# A two-helix minibinder against the sigma 54 modulation protein YhbH

The binder covered a stretch of β-sheet and the adjoining loops on the bacterial sigma 54 modulation protein YhbH. This surface mixed small nonpolar patches with exposed backbone and acidic side chains.

Target sequence: MEFPLDISFRNMDPSEAVETRIREKAAKLGRLYNRIIGCTVVVEAPHRHHHKGKLYSVHIDISVPGKDLVVDRAKPLDHAHEDVYLAVRDAFNAAERQLEDHARRMRGDVKNHPAARDGAVPPAE

Starting binder, 63 residues: MWTEEEIEQLEKDYRRLLGRLYRRLKRLGFSREEIRRKINRFAGYFRRRIREYRRERRRRRRQ

The predicted pose of the binder on its target:
């Protein structure tokens, strides 16, 4: 993984298992797009003992050159997000879609002329 | 190859990332001290990366 990653837990103790899963998902983002500058993830547990649904929220911010891609899954969803791992999975699936759309738009900006695509692949150095 | 303009853009992107991290953590209620620690870790990483890129650029300009 070639970019810094911050993982923060809100309203819960940090979990090595959840961190490991998040690092795996973030590494996949780096394989999908090689120009990620950095990524921040916040996992927020529901308030203990008082919330119906007990829904987790996962917030992802991906910085790329000149732009930020934001996934904010704070609103309550169905029962699937009572499991923190499902909340993480869904948040990263949304992040992957945004990243793929971003990559496609970068290619689409030059879609009408092949010569205009010379900036699409940076040097390996 | 890193041009001066590309290095400057990277610095702007790092500042933007740090600003967004700060605002998100503050909005979610993290303590000032915890936010400062996280920001300082990222800032240290970015400073090292920028220094490395400028060192590489200086070497190539000697030729």
């Amino acid at each position: 993984m070639e970019f810094p990653l911050d993982i923060s837990f809100r309203n819960m103790d940090p979990s090595e298992a959840v961190e490991t899963r998040i690092r795996e998902k973030a590494a996949k983002l780096g394989r999908l797009y090689n120009r990620i500058i950095g990524c921040t993830v916040v996992v927020e547990a529901p308030h203990r003992h008082h919330h119906k649904g007990k829904l987790y929220s996962v917030h992802i911010d991906i910085s790329v050159p000149g732009k930020d891609l934001v996934v904010d899954r704070a609103k309550p969803l169905d029962h699937a997000h009572e499991d923190v791992y499902l909340a993480v999975r869904d948040a990263f699936n949304a992040a992957e879609r945004q990243l793929e759309d971003h990559a496609r738009r970068m290619r689409g900006d030059v879609k009408n002329h092949p010569a205009a695509r010379d900036g699409a692949v940076p040097p390996a150095e | 190859m890193w041009t001066e303009e590309e290095i400057e853009q990277l610095e702007k992107d790092y500042r933007r990332l740090l600003g967004r991290l700060y605002r998100r953590l503050k909005r979610l209620g993290f303590s000032r001290e915890e936010i400062r620690r996280k920001i300082n870790r990222f800032a240290g990483y970015f400073r090292r990366r920028i220094r490395e890129y400028r060192r590489e650029r200086r070497r190539r300009r000697r030729q």

The binder's first helix ran from the target's Ile37 and Pro65, past Asp68 and Asp61, toward Val42. Its second helix lay over the target's Pro4, Asp6 and Ser8. All structures and binding effects here are computational predictions that experiments would have to confirm. Each step was made on, and compared with, the best design so far, called the template. Residues belong to the binder unless identified as the target's.

Step 1. The first variant had glutamate in place of Asp13, serine in place of Leu21 and arginine in place of Lys38. On the target, Asp13 had touched Ile37, Pro65 and the Gly66 backbone, Leu21 had rested on Thr40, and Lys38 had bonded to Asp6 and Ser8. Predicted affinity was much lower, and no reliable pose emerged. Although two replacements preserved charge, the responsible one could not be singled out.

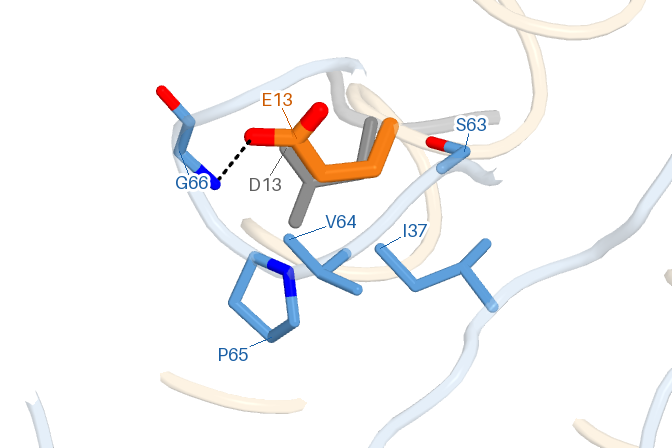
Glutamate in place of Asp13 near the target's Ile37, Pro65 and Gly66, with the old side chain gray, the new one orange and target residues blue. Dashes in these pictures mark polar contacts in a single prediction; only those that persist from model to model count as bonds in the text.

Step 2. Isoleucine went in place of Leu10, glutamate in place of Asp13 and aspartate in place of Leu21. Leu10 and Asp13 had shared the target's Ile37, while Leu21 had covered its Thr40. The result was a far lower predicted affinity and an uncertain placement. A carboxylate at position 21 may have been costly to bury on an already acidic face.

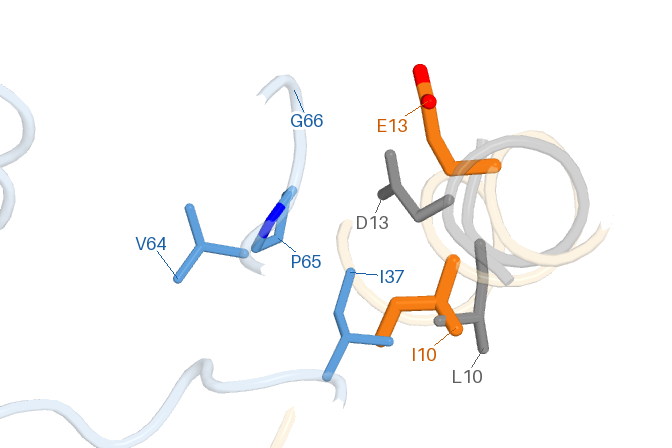
Glutamate in place of Asp13 and isoleucine in place of Leu10, beside the target's Ile37 and Pro65.

Step 3. Aspartate in place of Leu21 was combined with histidine in place of Arg24 and asparagine in place of Arg60. Leu21 had met the target's Thr40, and Arg24 its Val42, His59 and Asp72; Arg60 had no lasting partner. Predicted affinity fell steeply, leaving no dependable model of the complex. All three replacements made the binder less positive, which probably suited the target's aspartates poorly.

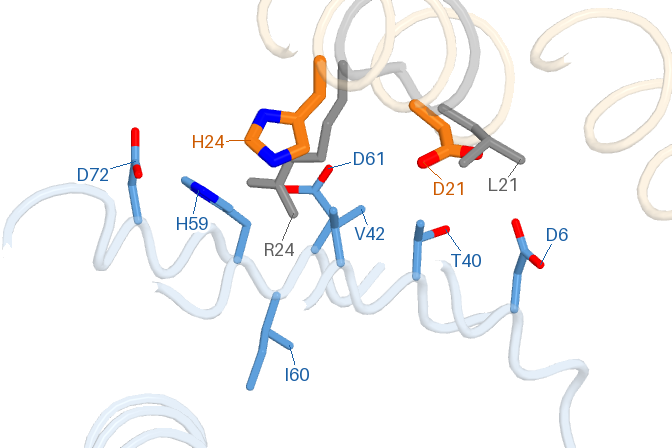
Histidine in place of Arg24 and aspartate in place of Leu21, with the target's Thr40, Val42, His59 and Asp72.

Step 4. This variant carried leucine in place of Asp13, glutamine in place of Arg16 and glutamate in place of Phe30. Asp13 and Arg16 had hydrogen-bonded to the target's backbone between Val64 and Lys67, and Arg16 had also paired with its Asp68. Phe30, in the loop between the helices, had lain along target residues Ser8 to Arg10. Predicted affinity was far lower, with no trustworthy pose. Leucine's side chain cannot hydrogen-bond and glutamine cannot form a salt bridge, so several attachments may have failed together.

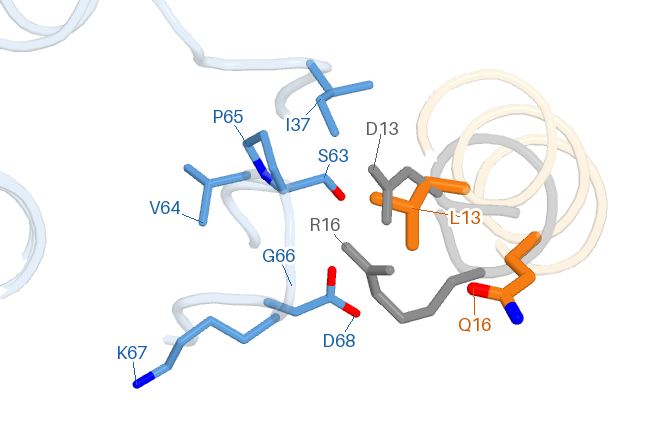
Leucine in place of Asp13 and glutamine in place of Arg16, along the target's Val64 to Asp68.

Step 5. Next came tyrosine in place of Arg16, asparagine in place of Arg24 and isoleucine in place of Leu28. The arginines had formed salt bridges with the target's Asp68 and Asp72, respectively, and Leu28 had contacted its Arg10 and Val42. A large drop in predicted affinity followed, and the binder could not be placed with confidence. Removing two salt bridges was a plausible cause.

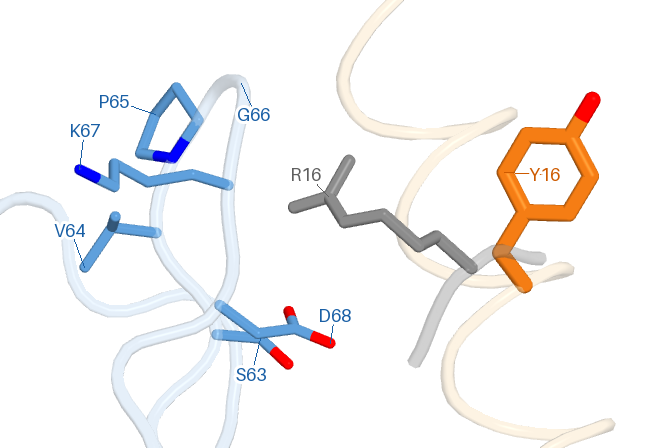
Tyrosine in place of Arg16, next to the target's Val64, Lys67 and Asp68.

Step 6. Valine was put in place of Asp13, which had touched the target's Ile37, Pro65 and Gly66, and alanine in place of Tyr45, which had leaned on its Pro4. Predicted affinity was lower. Ala45 still reached Pro4, but Val13 kept only Ile37, and neighboring Arg16 lost its hydrogen bond to the target's Lys67 backbone. This suggested that Asp13 helped organize the polar contacts there, although the smaller residue at 45 could also have mattered.

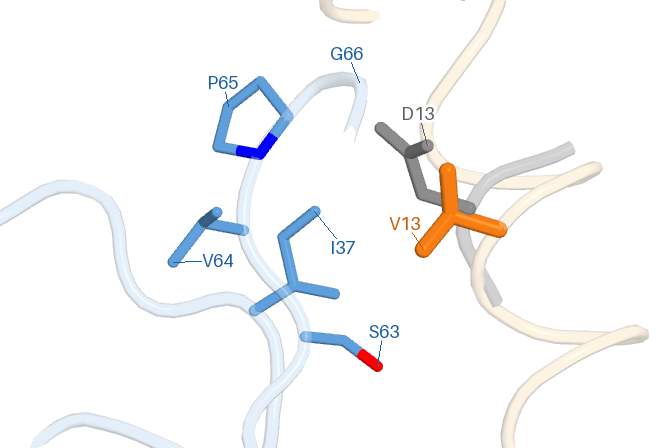
Valine in place of Asp13, facing the target's Ile37, Pro65 and Gly66.

Step 7. The replacements were proline in place of Leu17, tryptophan in place of Lys38 and glutamate in place of Arg60. Leu17 had sat against the target's Gly38 and Ser63, Lys38 had bonded to its Asp6 and Ser8, and Arg60 had been free. The variant had much lower predicted affinity and no convincing pose. Proline probably disrupted the first helix, and tryptophan offered no charge to pair with the aspartate.

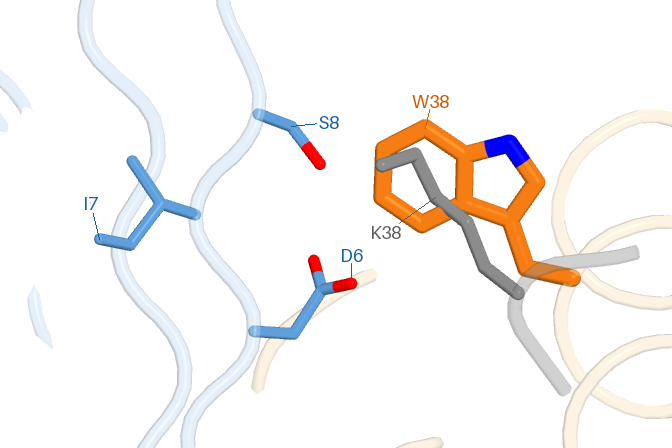
Tryptophan in place of Lys38 near the target's Asp6 and Ser8, with the variant superimposed on the template's pose.

Step 8. Asparagine was introduced in place of Leu21, glutamine in place of Leu28 and valine in place of Phe30. The old residues had covered the target's Thr40, Val42 and the stretch from Ser8 to Arg10. Predicted affinity came out far lower. Asn21 hydrogen-bonded to Thr40, but Gln28 only grazed the target and Val30 lost steady contact. A new hydrogen bond apparently could not repay the loss of so much nonpolar packing.

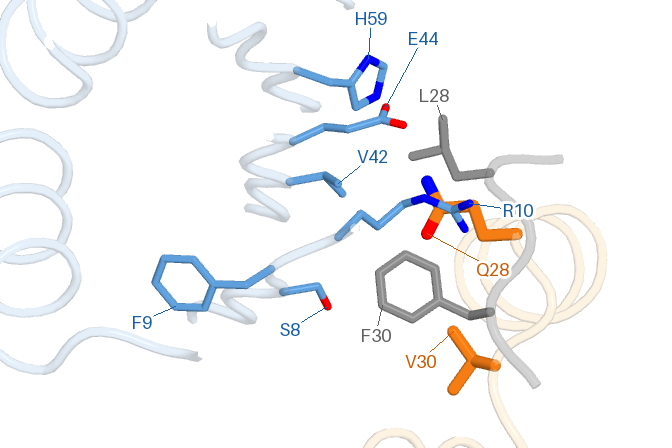
Glutamine in place of Leu28 and valine in place of Phe30, near the target's Ser8, Arg10 and Val42.

Step 9. Histidine in place of Arg16 accompanied phenylalanine in place of Leu28 and leucine in place of Lys38. On the target, Arg16 had paired with Asp68, Leu28 had met Arg10 and Val42, and Lys38 had paired with Asp6. Predicted affinity was again much lower, and the pose was unresolved. Charged contacts had been removed from both helices, which may have been explanation enough regardless of the new ring.

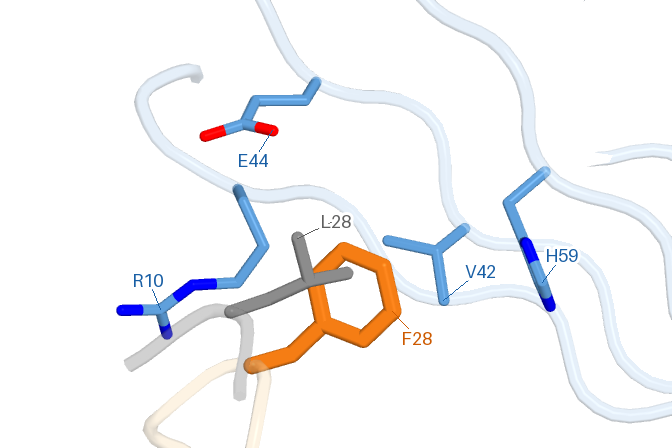
Phenylalanine in place of Leu28, beside the target's Arg10 and Val42.

Step 10. The variant had arginine in place of Lys38, asparagine in place of Arg49 and arginine in place of Glu52. Lys38 had bonded to the target's Asp6 and Ser8, Arg49 had brushed its Glu2, and Glu52 had no steady partner. Predicted affinity was higher, and this became the template. Arg38 kept the lysine's contacts and added a hydrogen bond to the target's Ile7 backbone, while positions 49 and 52 stayed clear. Arginine's branched tip, with more hydrogen-bond donors, was a likely contributor, though it was not tested alone. Its presence here also shifted suspicion in step 1 toward positions 13 and 21.

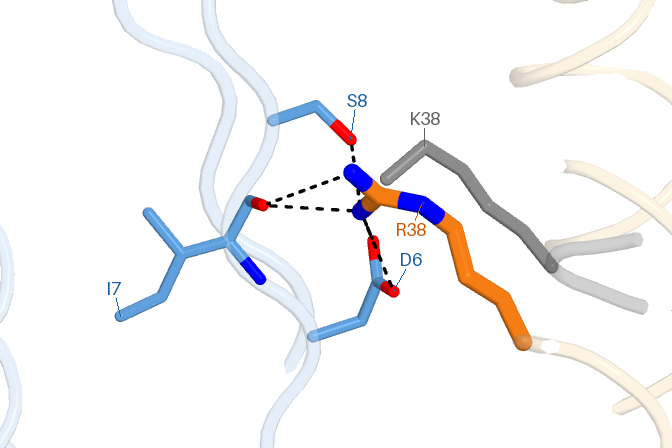
Arginine in place of Lys38, with the target's Asp6, Ile7 and Ser8.

Step 11. Serine went in place of Phe42, whose ring had spanned the target's Pro4, Leu5, Asp6 and Thr40, and lysine in place of the unengaged Arg52. Predicted affinity dropped sharply. Neither new residue held a contact, and Arg24 came away from the target's Val42. Since the other replacement was conservative and outside the interface, losing the ring was the probable cause.

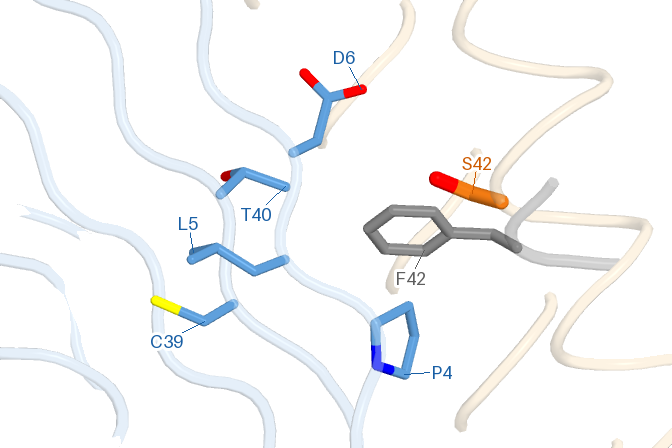
Serine in place of Phe42, over the target's Pro4, Leu5, Asp6 and Thr40.

Step 12. Leucine was tried in place of Phe30, methionine in place of Phe42 and leucine in place of Arg52. In the template, Phe30 had touched the target's Ser8, Phe42 its patch around Pro4, and Arg52 nothing steadily. Predicted affinity was lower. Met42 retained only Pro4, and neither leucine engaged the target. Nonpolar character alone seemed insufficient; the breadth of a flat ring probably mattered too.

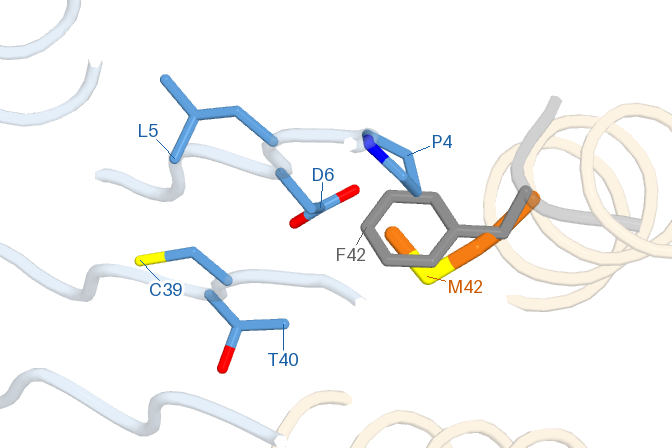
Methionine in place of Phe42, near the target's Pro4, Asp6 and Thr40.

Step 13. This step put tryptophan in place of both Tyr14 and Tyr45, and tyrosine in place of Glu56. Tyr14 had contacted the target's Ile37 and Tyr45 its Pro4, whereas Glu56 had been free. The predicted affinity proved much lower. Trp45 spread across the target's Glu2, Phe3 and Pro4, but Trp14 made no stable contact, and Leu17 and Phe46 each lost packing. The larger rings may have displaced their neighbors.

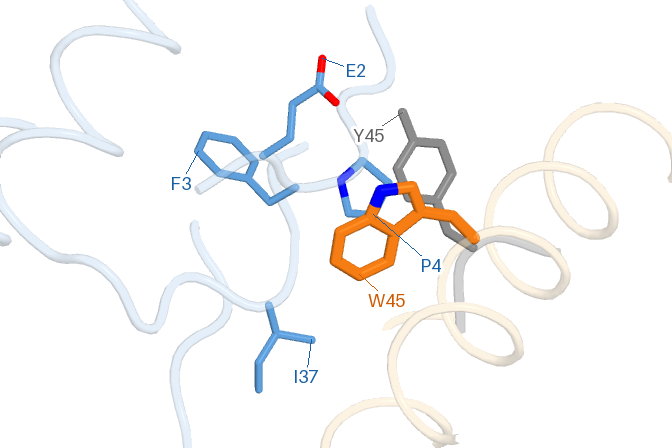
Tryptophan in place of Tyr45, beside the target's Glu2, Phe3 and Pro4.

Step 14. Tryptophan in place of Tyr14 was joined by phenylalanine in place of Leu21 and histidine in place of Arg38. On the target, Tyr14 had met Ile37, Leu21 had met Asp6 and Thr40, and Arg38 had bonded to Asp6, Ile7 and Ser8. Predicted affinity ended up lower. Trp14 touched the target's Pro4 instead, and Phe21 kept the leucine's partners. His38 hydrogen-bonded to Asp6 and Ser8 but lacked the salt bridge and the backbone bond, as might be expected of a shorter, mostly neutral side chain. Arg20 also lost its salt bridge to the target's Asp61.

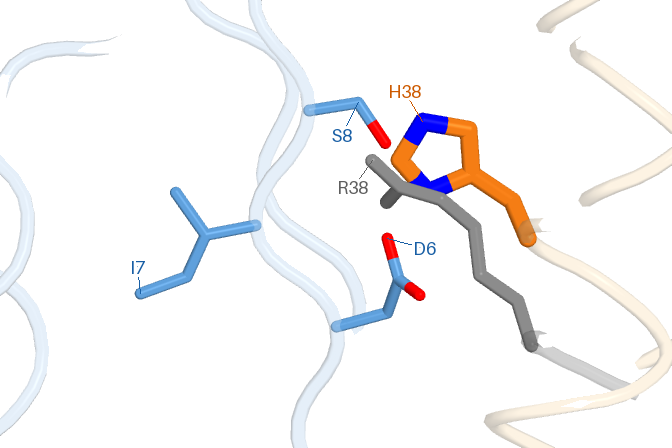
Histidine in place of Arg38, with the target's Asp6, Ile7 and Ser8.

Step 15. Glutamate was placed at the binder's tip in place of Trp2, which had skimmed the target's Arg35, with asparagine in place of Glu11, which had no regular partner. The pair gave a higher predicted affinity and was carried forward. Glu2 only brushed the target's Arg117, and Asn11 stayed unengaged, so the contacts did not explain the gain.

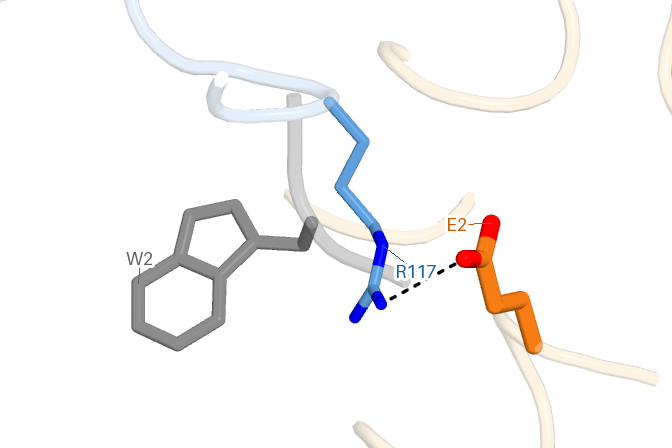
Glutamate in place of Trp2 near the target's Arg117, with the old binder superimposed on the new pose.

Step 16. The variant combined glutamate in place of Asp13, tryptophan in place of Leu21 and lysine in place of Arg27. Asp13 had contacted the target's Ile37, Pro65 and Gly66, Leu21 its Asp6, and Arg27, faintly, its Arg10. Predicted affinity was far lower, with no credible pose. Tryptophan may have been too bulky, or glutamate too long; Glu13 had always appeared alongside a replacement at 21, so their effects remained entangled.

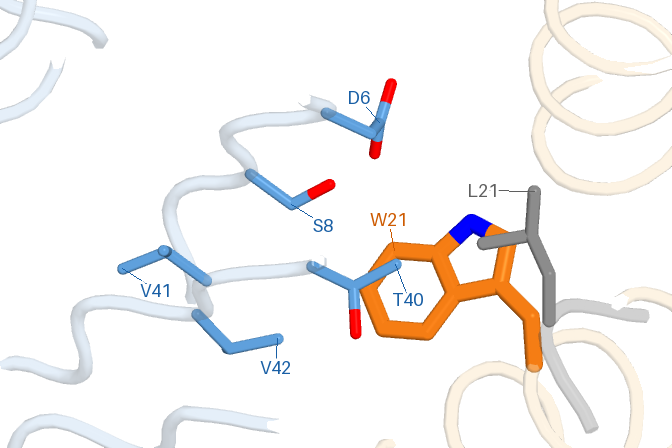
Tryptophan in place of Leu21, near the target's Asp6, Ser8 and Thr40.

Step 17. The second helix received lysine in place of Arg41, tyrosine in place of Phe42 and valine in place of Tyr45. Arg41 had bonded to the target's Leu5 backbone, Phe42 had covered its Pro4 to Asp6 and Thr40, and Tyr45 its Phe3 and Pro4. Predicted affinity was much lower. Lys41 lost the bond and Val45 kept only Pro4. Tyr42 gained hydrogen bonds to Asp6 but left Leu5 and Thr40, suggesting that its hydroxyl pulled the ring out of position.

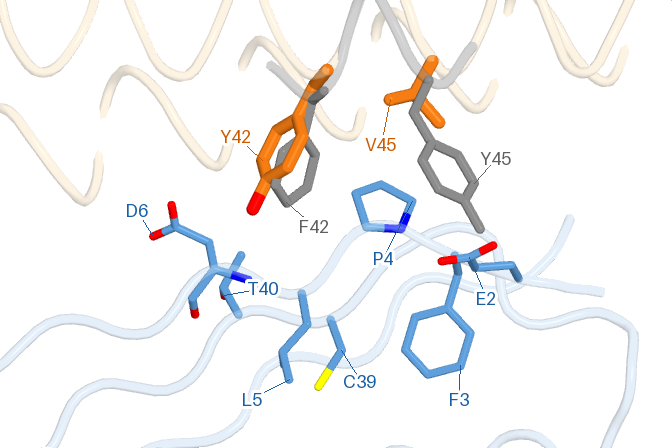
Tyrosine in place of Phe42 and valine in place of Tyr45, along the target's Glu2 to Asp6 and Thr40.

Step 18. Glutamate went in place of Gln9, methionine in place of Leu10 and alanine in place of Arg62. None of the old residues had a steady target contact in this template. Predicted affinity was higher, and the variant took over as template. The new residues made no steady contacts either, so the interface offered no explanation, though an indirect effect on the helices was possible.

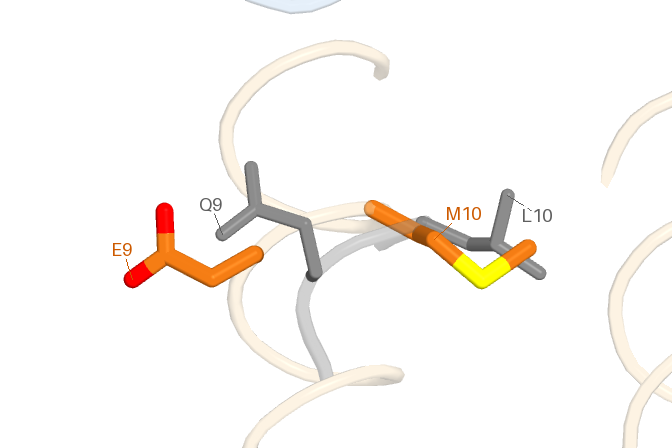
Glutamate in place of Gln9 and methionine in place of Leu10, with no target residue near enough to draw.

Step 19. Tyrosine in place of Arg16 came with glutamine in place of Leu17 and lysine in place of Arg38. On the target, Arg16 had engaged Ser63, Val64 and Gly66 to Asp68, Leu17 had covered Ile37, Gly38 and Ser63, and Arg38 had bonded to Asp6, Ile7 and Ser8. Predicted affinity was far lower. Tyr16 made no lasting contact, Lys38 missed the Ile7 backbone, and Gln17 hydrogen-bonded to Ser63 and Val64 while abandoning Ile37 and Gly38. Unchanged Asp13 lost its contacts too, suggesting that positions 13, 16 and 17 worked as a unit.

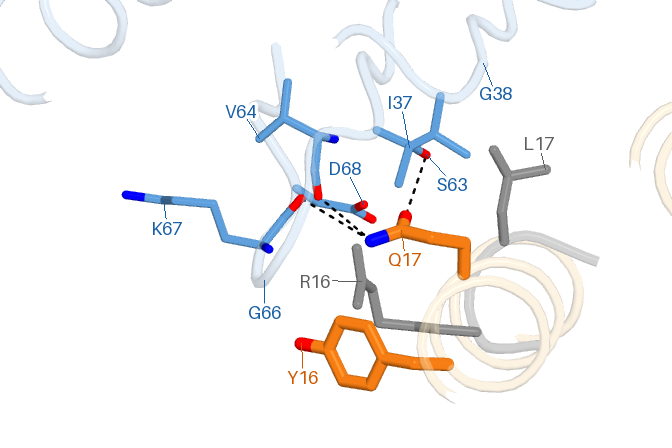
Glutamine in place of Leu17 and tyrosine in place of Arg16, near the target's Ile37, Ser63 and Asp68.

The best design overall was that of step 18, which accumulated the replacements of steps 10, 15 and 18. Its predicted affinity was much higher than the starting binder's, and its interface was modelled with confidence.

Final binder: METEEEIEEMNKDYRRLLGRLYRRLKRLGFSREEIRRRINRFAGYFRRNIRRYRRERRRRRAQ

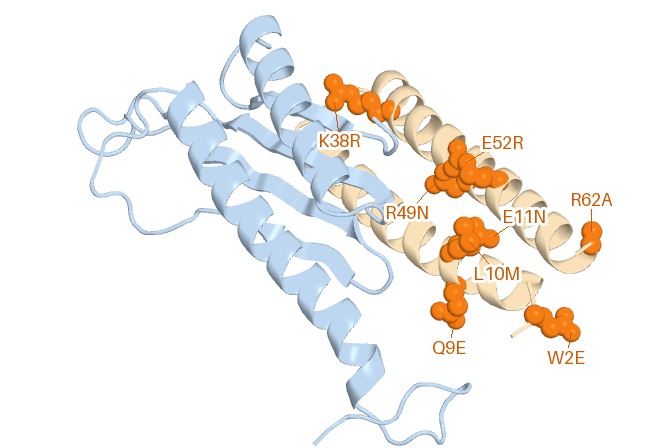
The final complex, with the target pale blue, the binder pale orange and side chains that differ from the start as orange spheres.

The predictions favored long, positive side chains opposite the target's aspartates: Arg16 at Asp68, Arg20 at Asp61 and Asp68, Arg24 at Asp61, and Arg38 at Asp6. Asp13, Arg16, Arg38 and Arg41 also hydrogen-bonded to exposed target backbone. Between these polar contacts, the favored design kept leucines at 17, 21 and 28, Phe30 against the target's Ser8, and Tyr14 against its Ile37. Phe42, Tyr45 and Phe46 surrounded the target's Pro4, with phenylalanine at 42 having the clearest support.

Because replacements came in groups, these preferences remained inferences. The predictions argued against removing the interface's positive charges, trading nonpolar packing for isolated hydrogen bonds, shrinking or enlarging the contacting rings, and putting proline in a helix. They favored preserving the central contacts, with arginine at 38, while leaving room for variation at the periphery.